# Fitting a minibinder to a Lactobacillales ATP-binding protein

The starting design is a 92-residue minibinder with three helices and an N-terminal loop. It sits mainly against the C-terminal region of its target, an ATP-binding protein from Lactobacillales. All structures and outcomes here come from computation, not from experiment.

Target sequence: MAFNITSGPTATAQKVVLYGVEGIGKSTFASQFPDAVFIDIEGSTSNMDVKRMPSPRSWQMIMDEVEDVKQRQICQTLIIDSGDWAERKCKEHLAVLGKWTDSNNDYGAKYVALEKEFGQLVNKLSDVVEAGINVVVIAHAKLKKKEEPDQMGAYDRYQLKMEDKTGAMLKEWADIVLFANYETTIVTDSKTNSKKATGGQRVMFAAHHPGWDAKNRHNLPDKLPLEFGAIAHIFQKQVAPPVQTIPQPPVEQPQQEQATATATVETPQENQFSREPFSIDSGINSALAQLMTANEVTEDEIKALVAEKGYMPFETPVRDYPLDLVQGGLVAQWDKIFTDIKAKRAY

Starting design: QPFFDLNPMGMGRYAVKAAQYFFERALRDPERERLAYAAYEYGRYTLERYIELSERRGDEEAVRFLREKQRELEELFREFERRMEELRRRRQ

In silico complex, binder last:
């Protein structure tokens, strides 16, 4: 078998990440890409005249819609609005499987699960690009403190409003990472000595900076107006090659604006080496609650077993279980249930 | 037949039944909408899991049955979403 060596660019479709401050017009900008179709997870396009897939309500629906776009070849550009909302759906999906919680007592195992599962979406998006369709992933920006060893303190920088590993994955995946922000001119009022913001230009940054992530593989200017025309040449086809250089869009000096800060949601799980006294939700079926009390079985132990066996997501409260699961399964087969629970206990 | 000893086809029937149960509850009480979506996602996961298991076992009848349950689940979900959207409009 012989492997052919090729030269020059191998794909013309582009992988784009656009992130920026709230309200800057990210969806409007993305809608100007050629023959754009939205997977609108966030609901940000409701008042826009755009083409949309059905609004996905689940992680698997997002995955199926991306596959459908590839298989049917229905657009030139697929827009994911937004990557951070897709990540939220991924976390919900993992929570259903018992692989994601708001606590952090799994020693980071949830972040490994998230990276793996979100990576499946990124792989599907790569397949879309290989099929000749541009992909634009929109995300919100967050400010995060960054500590430098040679500085007296930390400084804030913009990054994708996502978990560190999934955000890094998108940045590495993309051909172009654009940071959209306002550029504000600050002037001092000579009469009051107070500072006032003037102007309000929307810009996008195409080069990395200590204050934000950005990149491009197309020799774009470091700062551009937030207008599709500024990058349109990357997405145009030439009918006849000119002897002249393709013009670059002009670069203007717009405003900056601060992004919405992101709070850390990590909380420790309850750390148990012996069985503590516990209360049982009063909404749980009384017969089941009596069995749980008599055998010192927690609600989480019930939920874990039920989810592992394939009957209910872990997140579903036991009080919300269908009666046939509770009476016909849990209560009626308690000896088997308790044996299975004991086999999985660490203590 | 004990409940927790269901074979893959029995698990597939239950996945659809459970999702329908939560869809109906969310239509009567919209505050339970999140539980309905969780049951749908889990039902899809469960069906895919048992299809894969049945394929590894060479059980073609179970695979065909479970793929039919996948189609049934998707139709129930589309109808659920349609009815939830109607409810949202009537509340505005």
């Amino acid at each position: 078998m012989a492997f052919n060596i090729t030269s020059g660019p191998t794909a013309t479709a582009q992988k784009v990440v656009l992130y920026g401050v709230e309200g800057i017009g990210k969806s409007t900008f993305a809608s100007q890409f050629p023959d754009a179709v939205f997977i609108d997870i966030e609901g940000s396009t409701s008042n826009m005249d755009v083409k949309r897939m059905p609004s996905p309500r689940s992680w698997q629906m997002i995955m199926d819609e991306v596959e459908d776009v590839k298989q049917r070849q229905i657009c030139q550009t697929l827009i994911i609005d937004s990557g951070d909302w897709a990540e939220r759906k991924c976390k919900e999906h993992l929570a259903v499987l018992g692989k994601w919680t708001d606590s952090n007592n799994d020693y980071g195992a949830k972040y490994v699960a998230l990276e793996k599962e979100f990576g499946q979406l990124v792989n599907k998006l790569s397949d879309v690009v290989e099929a000749g369709i541009n992909v634009v992933v929109i995300a919100h920006a967050k400010l995060k403190k960054k500590e430098e060893p040679d500085q007296m303190g930390a400084y804030d920088r913009y990054q994708l409003k996502m978990e560190d590993k999934t955000g890094a994955m998108l940045k590495e995946w993309a051909d172009i990472v654009l940071f959209a922000n306002y550029e504000t001119t600050i002037v001092t009022d000579s009469k009051t000595n107070s500072k006032k913001a003037t102007g309000g230009q929307r810009v996008m940054f195409a080069a990395h900076h200590p204050g934000w992530d950005a990149k491009n593989r197309h020799n774009l200017p470091d700062k551009l107006p937030l207008e599709f025309g500024a990058i349109a040449h990357i997405f145009q086809k030439q009918v006849a090659p000119p002897v002249q250089t393709i013009p670059q869009p002009p670069v203007e000096q717009p405003q900056q604006e601060q992004a919405t800060a992101t709070a850390t949601v990590e909380t420790p799980q309850e750390n148990q080496f012996s069985r503590e006294p516990f209360s049982i939700d009063s909404g749980i079926n009384s017969a089941l609650a009596q069995l749980m009390t008599a055998n010192e079985v927690t609600e989480d132990e019930i939920k874990a077993l039920v989810a592992e066996k394939g009957y209910m997501p872990f997140e579903t409260p036991v009080r919300d279980y269908p009666l046939d699961l509770v009476q016909g399964g849990l209560v009626a087969q308690w000896d088997k249930i308790f044996t299975d629970i004991k086999a999985k206990r660490a203590y | 037949q004990p409940f927790f000893d269901l074979n893959p086809m029995g698990m597939g029937r239950y996945a659809v039944k459970a999702a329908q149960y939560f869809f109906e509850r969310a239509l009567r009480d919209p505050e339970r909408e999140r539980l309905a979506y969780a049951a749908y996602e889990y039902g899809r996961y469960t069906l895919e899991r048992y299809i894969e298991l049945s394929e590894r076992r060479g059980d073609e009848e179970a695979v065909r049955f479970l793929r039919e349950k996948q189609r049934e689940l998707e139709e129930l979900f589309r109808e659920f979403e349609r009815r939830m959207e109607e409810l949202r409009r009537r509340r505005q």

The binder's Phe3 and Phe4 lie against target Tyr311 and Leu325. Its first helix runs across target Tyr311, Met312 and Pro322, while its second sets Tyr42 against target Gly310 through Pro313. Binder Arg25 and Arg32 form salt bridges with target Asp320.

Each variant makes substitutions in the binder and is compared with the baseline, the best design up to that point.

## 1. M11I and Y37R

Met11 rests on target Gly310 and Tyr311, while Tyr37 has no consistent contact. Do M11I and Y37R disrupt association with the target?

Result: No, predicted association is about the same, and the starting design remains the baseline.

Ile11 keeps the Tyr311 contact, and Arg37 finds no partner. In a shifted pose, binder Tyr14 gains a hydrogen bond to target Asp324, while binder Arg25 loses its hydrogen bond and salt bridge to Asp320. These changes may offset each other.

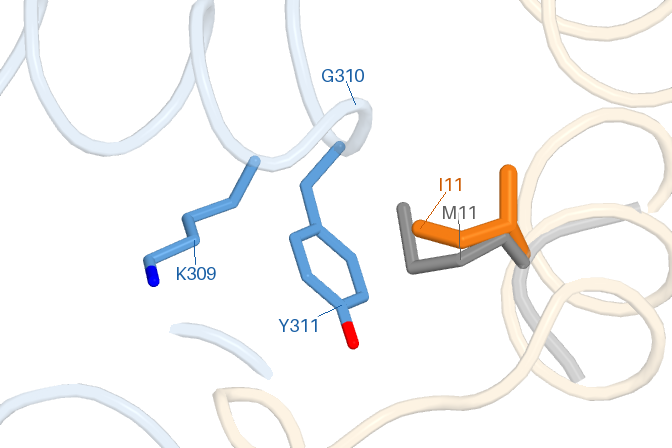
M11I beside target Lys309, Gly310 and Tyr311, with the old side chain gray, the new one orange and target residues blue. Here and below, any dashes link polar atoms that lie close in one sampled model; only those that persist from model to model count as bonds in the text.

## 2. F22Q and R34I

Phe22 lies against target Met312, Thr316, Asp320 and Pro322, and Arg34 pairs with target Glu315. Is binding tighter or looser after F22Q and R34I?

Result: Looser, by prediction.

No reliable pose emerges. Glutamine puts a polar group on a largely nonpolar patch, and isoleucine cannot form a salt bridge, so either could contribute.

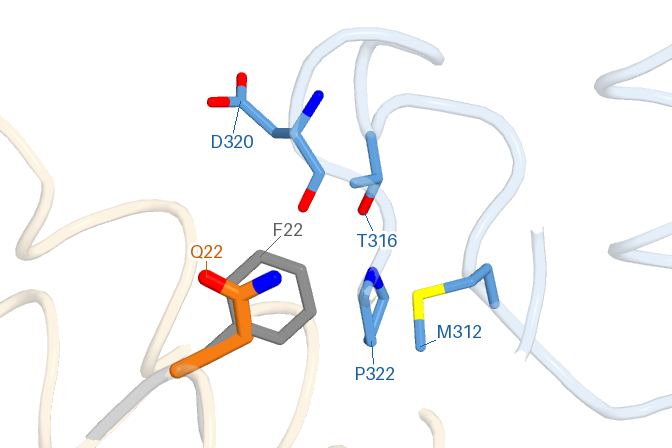
F22Q placed on the baseline's pose, with target Met312, Thr316, Asp320 and Pro322.

## 3. F22W

F22W enlarges the ring that meets target Met312, Thr316, Asp320 and Pro322. Where does this variant land relative to the baseline?

Result: Far below it in predicted binding.

Again the binder cannot be placed with confidence. Tryptophan is still aromatic, which suggests that this patch is selective about size and shape.

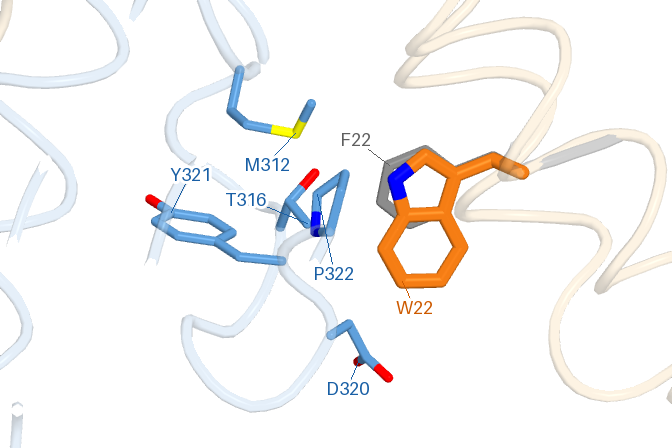
F22W placed on the baseline's pose, with target Met312, Thr316, Asp320, Tyr321 and Pro322.

## 4. A18L

Ala18, in the first helix, only grazes target Tyr311 and Met312. Would the A18L variant be preferred for engaging the target?

Result: Yes, it is predicted to bind far better and becomes the baseline.

Leu18 reaches target Met312 and Pro322, probably filling nonpolar space that alanine leaves empty. As the pose adjusts, binder Tyr14 trades its Met312 contact for a hydrogen bond to the backbone of target Tyr311. The gain comes even though binder Lys17 loses its salt bridge to target Asp324 and binder Tyr42 stops packing against target Ala307.

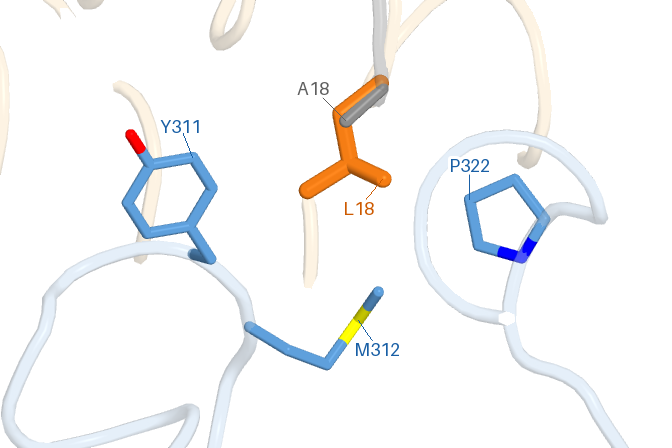
A18L with target Tyr311, Met312 and Pro322.

## 5. R49L

Arg49, in the second helix, touches target Thr184. Does R49L make this a weaker binder?

Result: Yes, a much weaker one in the model.

Leu49 merely brushes target His209, Gly211 and Trp212. The pose shifts, adding salt bridges elsewhere but separating binder Phe3 from target Gly328 and binder Phe4 from target Leu325. That loosened packing may be the cost.

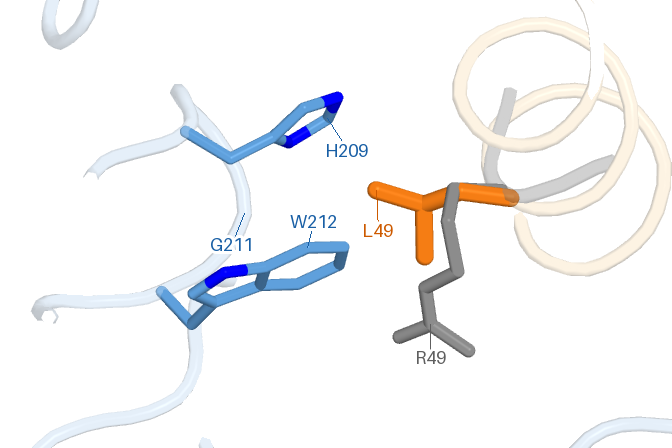
R49L with target His209, Gly211 and Trp212.

## 6. G10A

Gly10, in the first helix, makes slight contact with target Ala154. Would passing over G10A mean missing a better binder?

Result: No, predicted binding declines sharply.

The binder takes a different pose, in which Ala10 has no stable contact. Glycine's small size or backbone freedom may matter, but the contacts do not settle this.

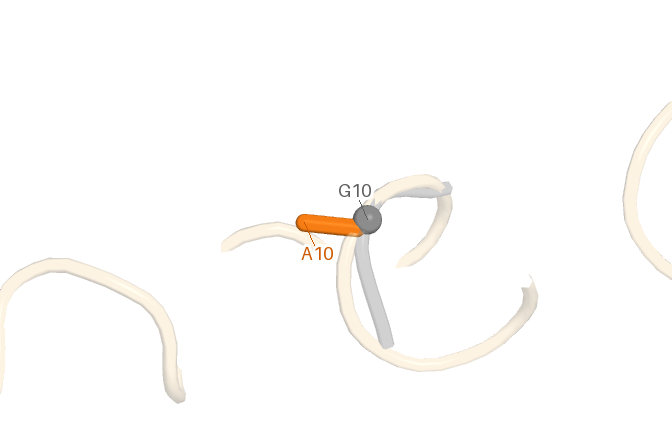
G10A, with no target residue close enough to draw.

## 7. L53I

Leu53, in the second helix, rests against target Tyr182. Does L53I disrupt association?

Result: Yes, predicted association is severely disrupted.

The pose shifts and Ile53 has no lasting contact. Isoleucine branches nearer the backbone and suits helices less well than leucine, though the contacts alone do not explain so large a drop.

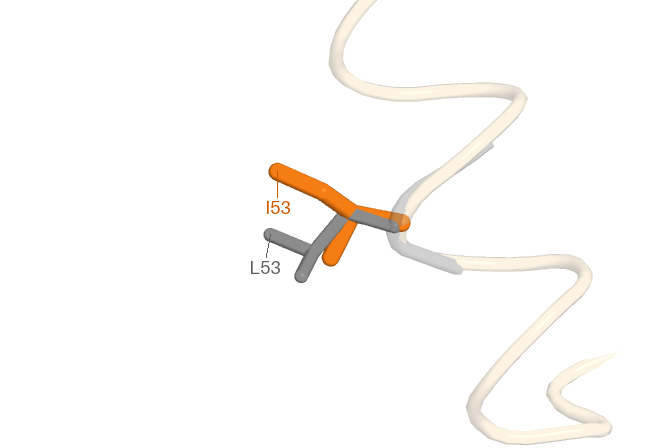
L53I, with no target residue within drawing range.

## 8. P2R and F4L

Pro2 skims target Tyr155 and Gln333. Phe4 nestles among target Lys309, Tyr311, Leu325, Gly329, Leu330 and Ile337, and its backbone hydrogen-bonds to Gln333. Tighter or looser after P2R and F4L?

Result: Binding is expected to be looser.

In a different pose, Leu4 lies against target Asp324, which Arg2 just reaches. Leucine may fill the phenylalanine pocket poorly, but its effect cannot be separated from that of P2R.

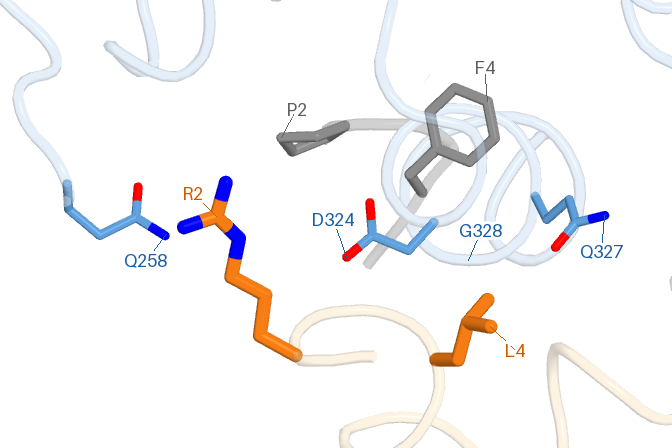
F4L and P2R with target Gln258, Asp324, Gln327 and Gly328.

## 9. F3P and D5P

Phe3 contacts target Tyr311, Asp324, Leu325, Gly328 and Gly329, and its backbone hydrogen-bonds to Tyr311. Asp5 touches target Tyr155 and pairs with Lys336. Where do F3P and D5P leave this variant relative to the baseline?

Result: Far below it in computed binding.

The pose changes, and neither proline holds a contact. Prolines restrict the backbone and lack an amide hydrogen, so the pair may distort the loop as well as removing a ring and a charge.

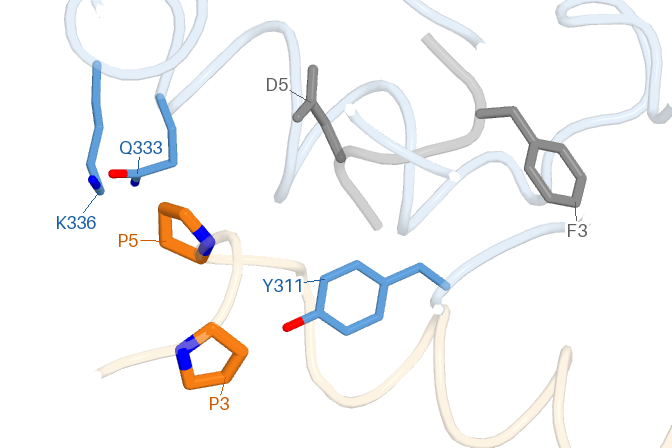
F3P and D5P with target Tyr311, Gln333 and Lys336.

## 10. G10L and Y21M

Gly10 lightly touches target Ala154, and Tyr21 lies on target Pro322. Would a variant with G10L and Y21M be preferred?

Result: No, the baseline is predicted to bind better.

The binder sits differently, with neither new residue steadily engaged. Aromatic rings stack well on proline, so losing Tyr21 may hurt, but G10A suggests that replacing the glycine could be enough.

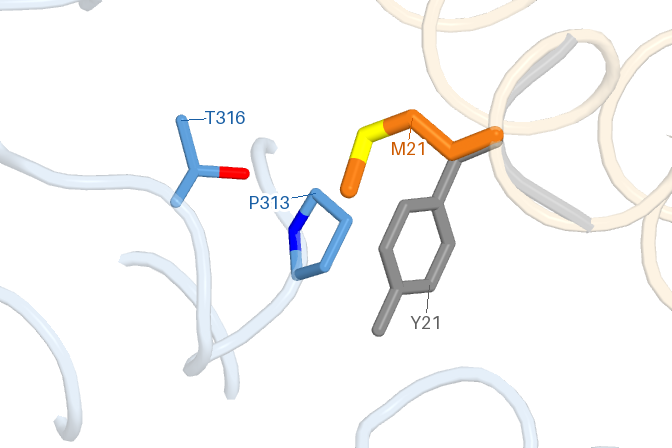
Y21M with target Pro313 and Thr316.

## 11. T46I and L53K

Thr46, in the second helix, grazes target Ile186 and Gly310, while Leu53 meets target Tyr182. Do T46I and L53K weaken the binder?

Result: No, predicted binding is stronger, and both substitutions join A18L in the new baseline.

Ile46 only brushes Gly310, and Lys53 has no regular partner, so the Tyr182 contact appears dispensable. The pose shifts: binder Tyr21 gains target Tyr321, binder Leu35 leaves target Pro317, and binder Tyr42 loses its hydrogen bond to the backbone of target Ala307. The benefit may be indirect and cannot be assigned to either substitution.

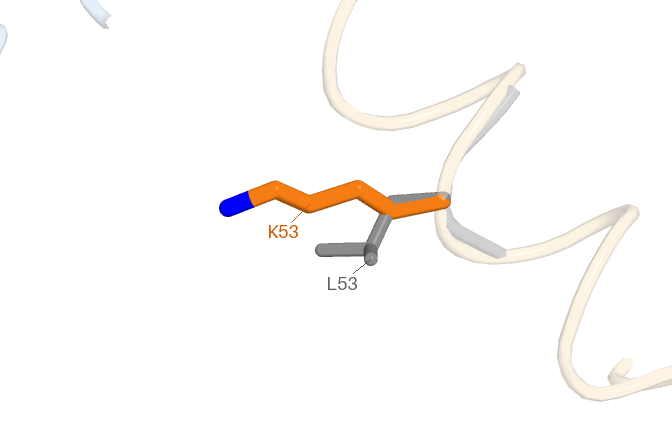
L53K, with no target residue near enough to show.

## 12. Y42K and R49M

Tyr42 covers target Gly310 through Pro313 and hydrogen-bonds to the Gly310 backbone. Arg49 now has no consistent contact. Would setting aside Y42K and R49M mean missing a better binder?

Result: No, modelled binding falls steeply.

In a different pose, Lys42 keeps only Met312 and Pro313, and Met49 finds no partner. Losing the broad ring is a plausible cause, although replacing Arg49 was also costly on its own in variant 5.

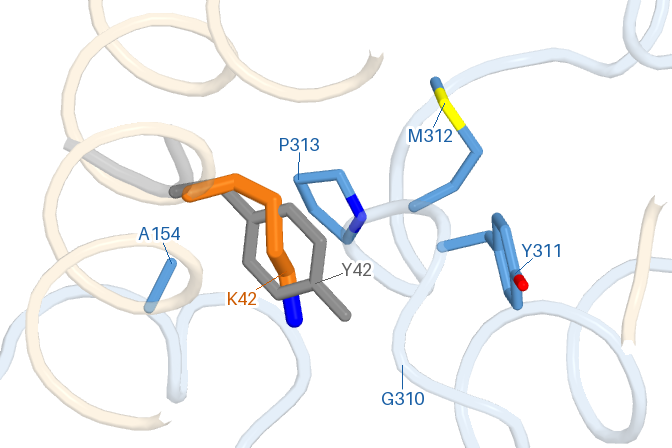
Y42K with target Ala154, Gly310, Tyr311, Met312 and Pro313.

## 13. L6D and Y42F

Leu6, in the N-terminal loop, leans on target Tyr311, and Tyr42 packs along the same target loop while hydrogen-bonding to Gly310. Do L6D and Y42F disrupt association?

Result: Yes, the predicted disruption is large.

Asp6 loses Tyr311. Phe42 keeps the packing but, lacking a hydroxyl, loses the hydrogen bond. As the pose shifts, the backbone hydrogen bond to Tyr311 passes from binder Phe3 to Phe4, Phe4 leaves target Leu325, and binder Tyr21 leaves target Tyr321. Either substitution could be responsible.

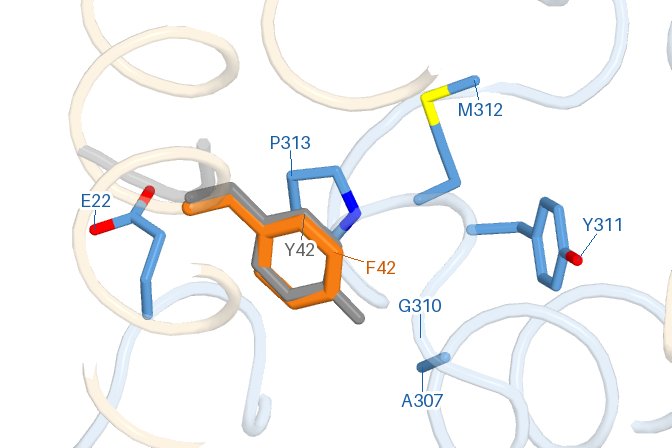
Y42F with target Glu22, Ala307, Gly310, Tyr311, Met312 and Pro313.

## 14. L6D and A39V

Leu6 contacts target Tyr311, whereas Ala39, in the second helix, has no stable contact. Tighter or looser after L6D and A39V?

Result: Much looser, according to the prediction.

No dependable pose is found. A charged aspartate is probably a poor neighbor for the Tyr311 ring, though valine might also disturb the helix.

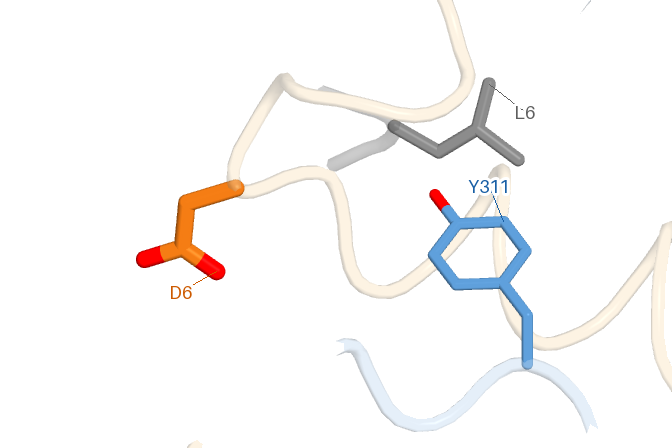
L6D placed on the baseline's pose, with target Tyr311.

## 15. L6D and M11I

Leu6 and Met11 both rest against target Tyr311. Where does a variant with L6D and M11I land relative to the baseline?

Result: Far below it in predicted binding.

The pose is again uncertain. M11I was tolerated in variant 1, in a different background, while every variant containing L6D drops sharply. This implicates the aspartate, although it is never tested alone.

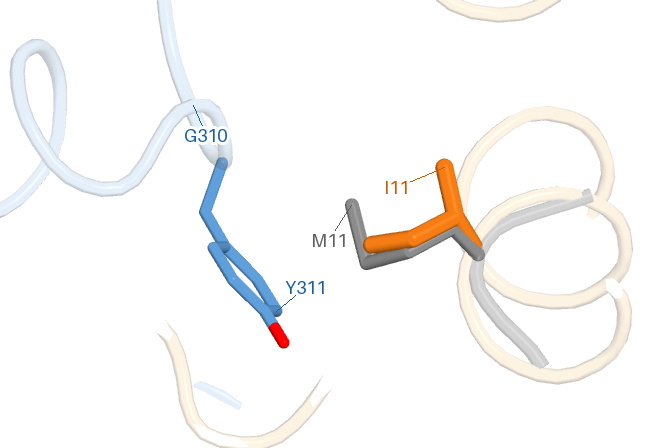
M11I placed on the baseline's pose, with target Gly310 and Tyr311.

## What this target wants

The best design is variant 11, carrying A18L, T46I and L53K. It is predicted to bind far better than the starting design, with a confidently modelled interface.

Final design: QPFFDLNPMGMGRYAVKLAQYFFERALRDPERERLAYAAYEYGRYILERYIEKSERRGDEEAVRFLREKQRELEELFREFERRMEELRRRRQ

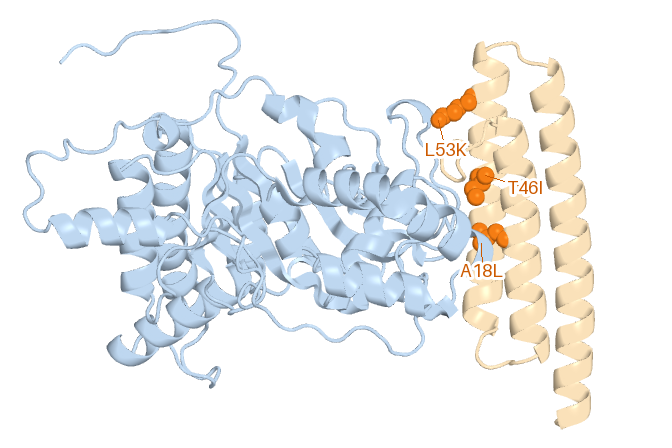
The final complex, with the target pale blue, the binder pale orange and the side chains that differ from the start as orange spheres.

The predictions favor nonpolar and aromatic cover over target Tyr311, Met312 and Pro322. The clearest gain is leucine at binder position 18, which spans Met312 and Pro322 alongside Phe22. Binder Phe3, Phe4, Leu6, Met11 and Tyr14 surround Tyr311, while Tyr21 lies on target Tyr321 and Pro322. Binder Tyr42 supplies both a ring and a hydrogen bond to the target loop at Gly310.

Positive side chains complement this patch, with binder Arg25 and Arg32 pairing with target Asp320 and binder Lys17 with target Asp324. Gly10, Arg49 and the Ile46 and Lys53 pair also appear worth keeping, despite little direct contact.

Among single substitutions, the predictions disfavor tryptophan at binder position 22, alanine at 10, leucine at 49 and isoleucine at 53. With less certainty, since these changes come in pairs, they also argue against aspartate at 6, prolines at 3 and 5, and giving up the aromatic side chains at 4, 21, 22 or 42.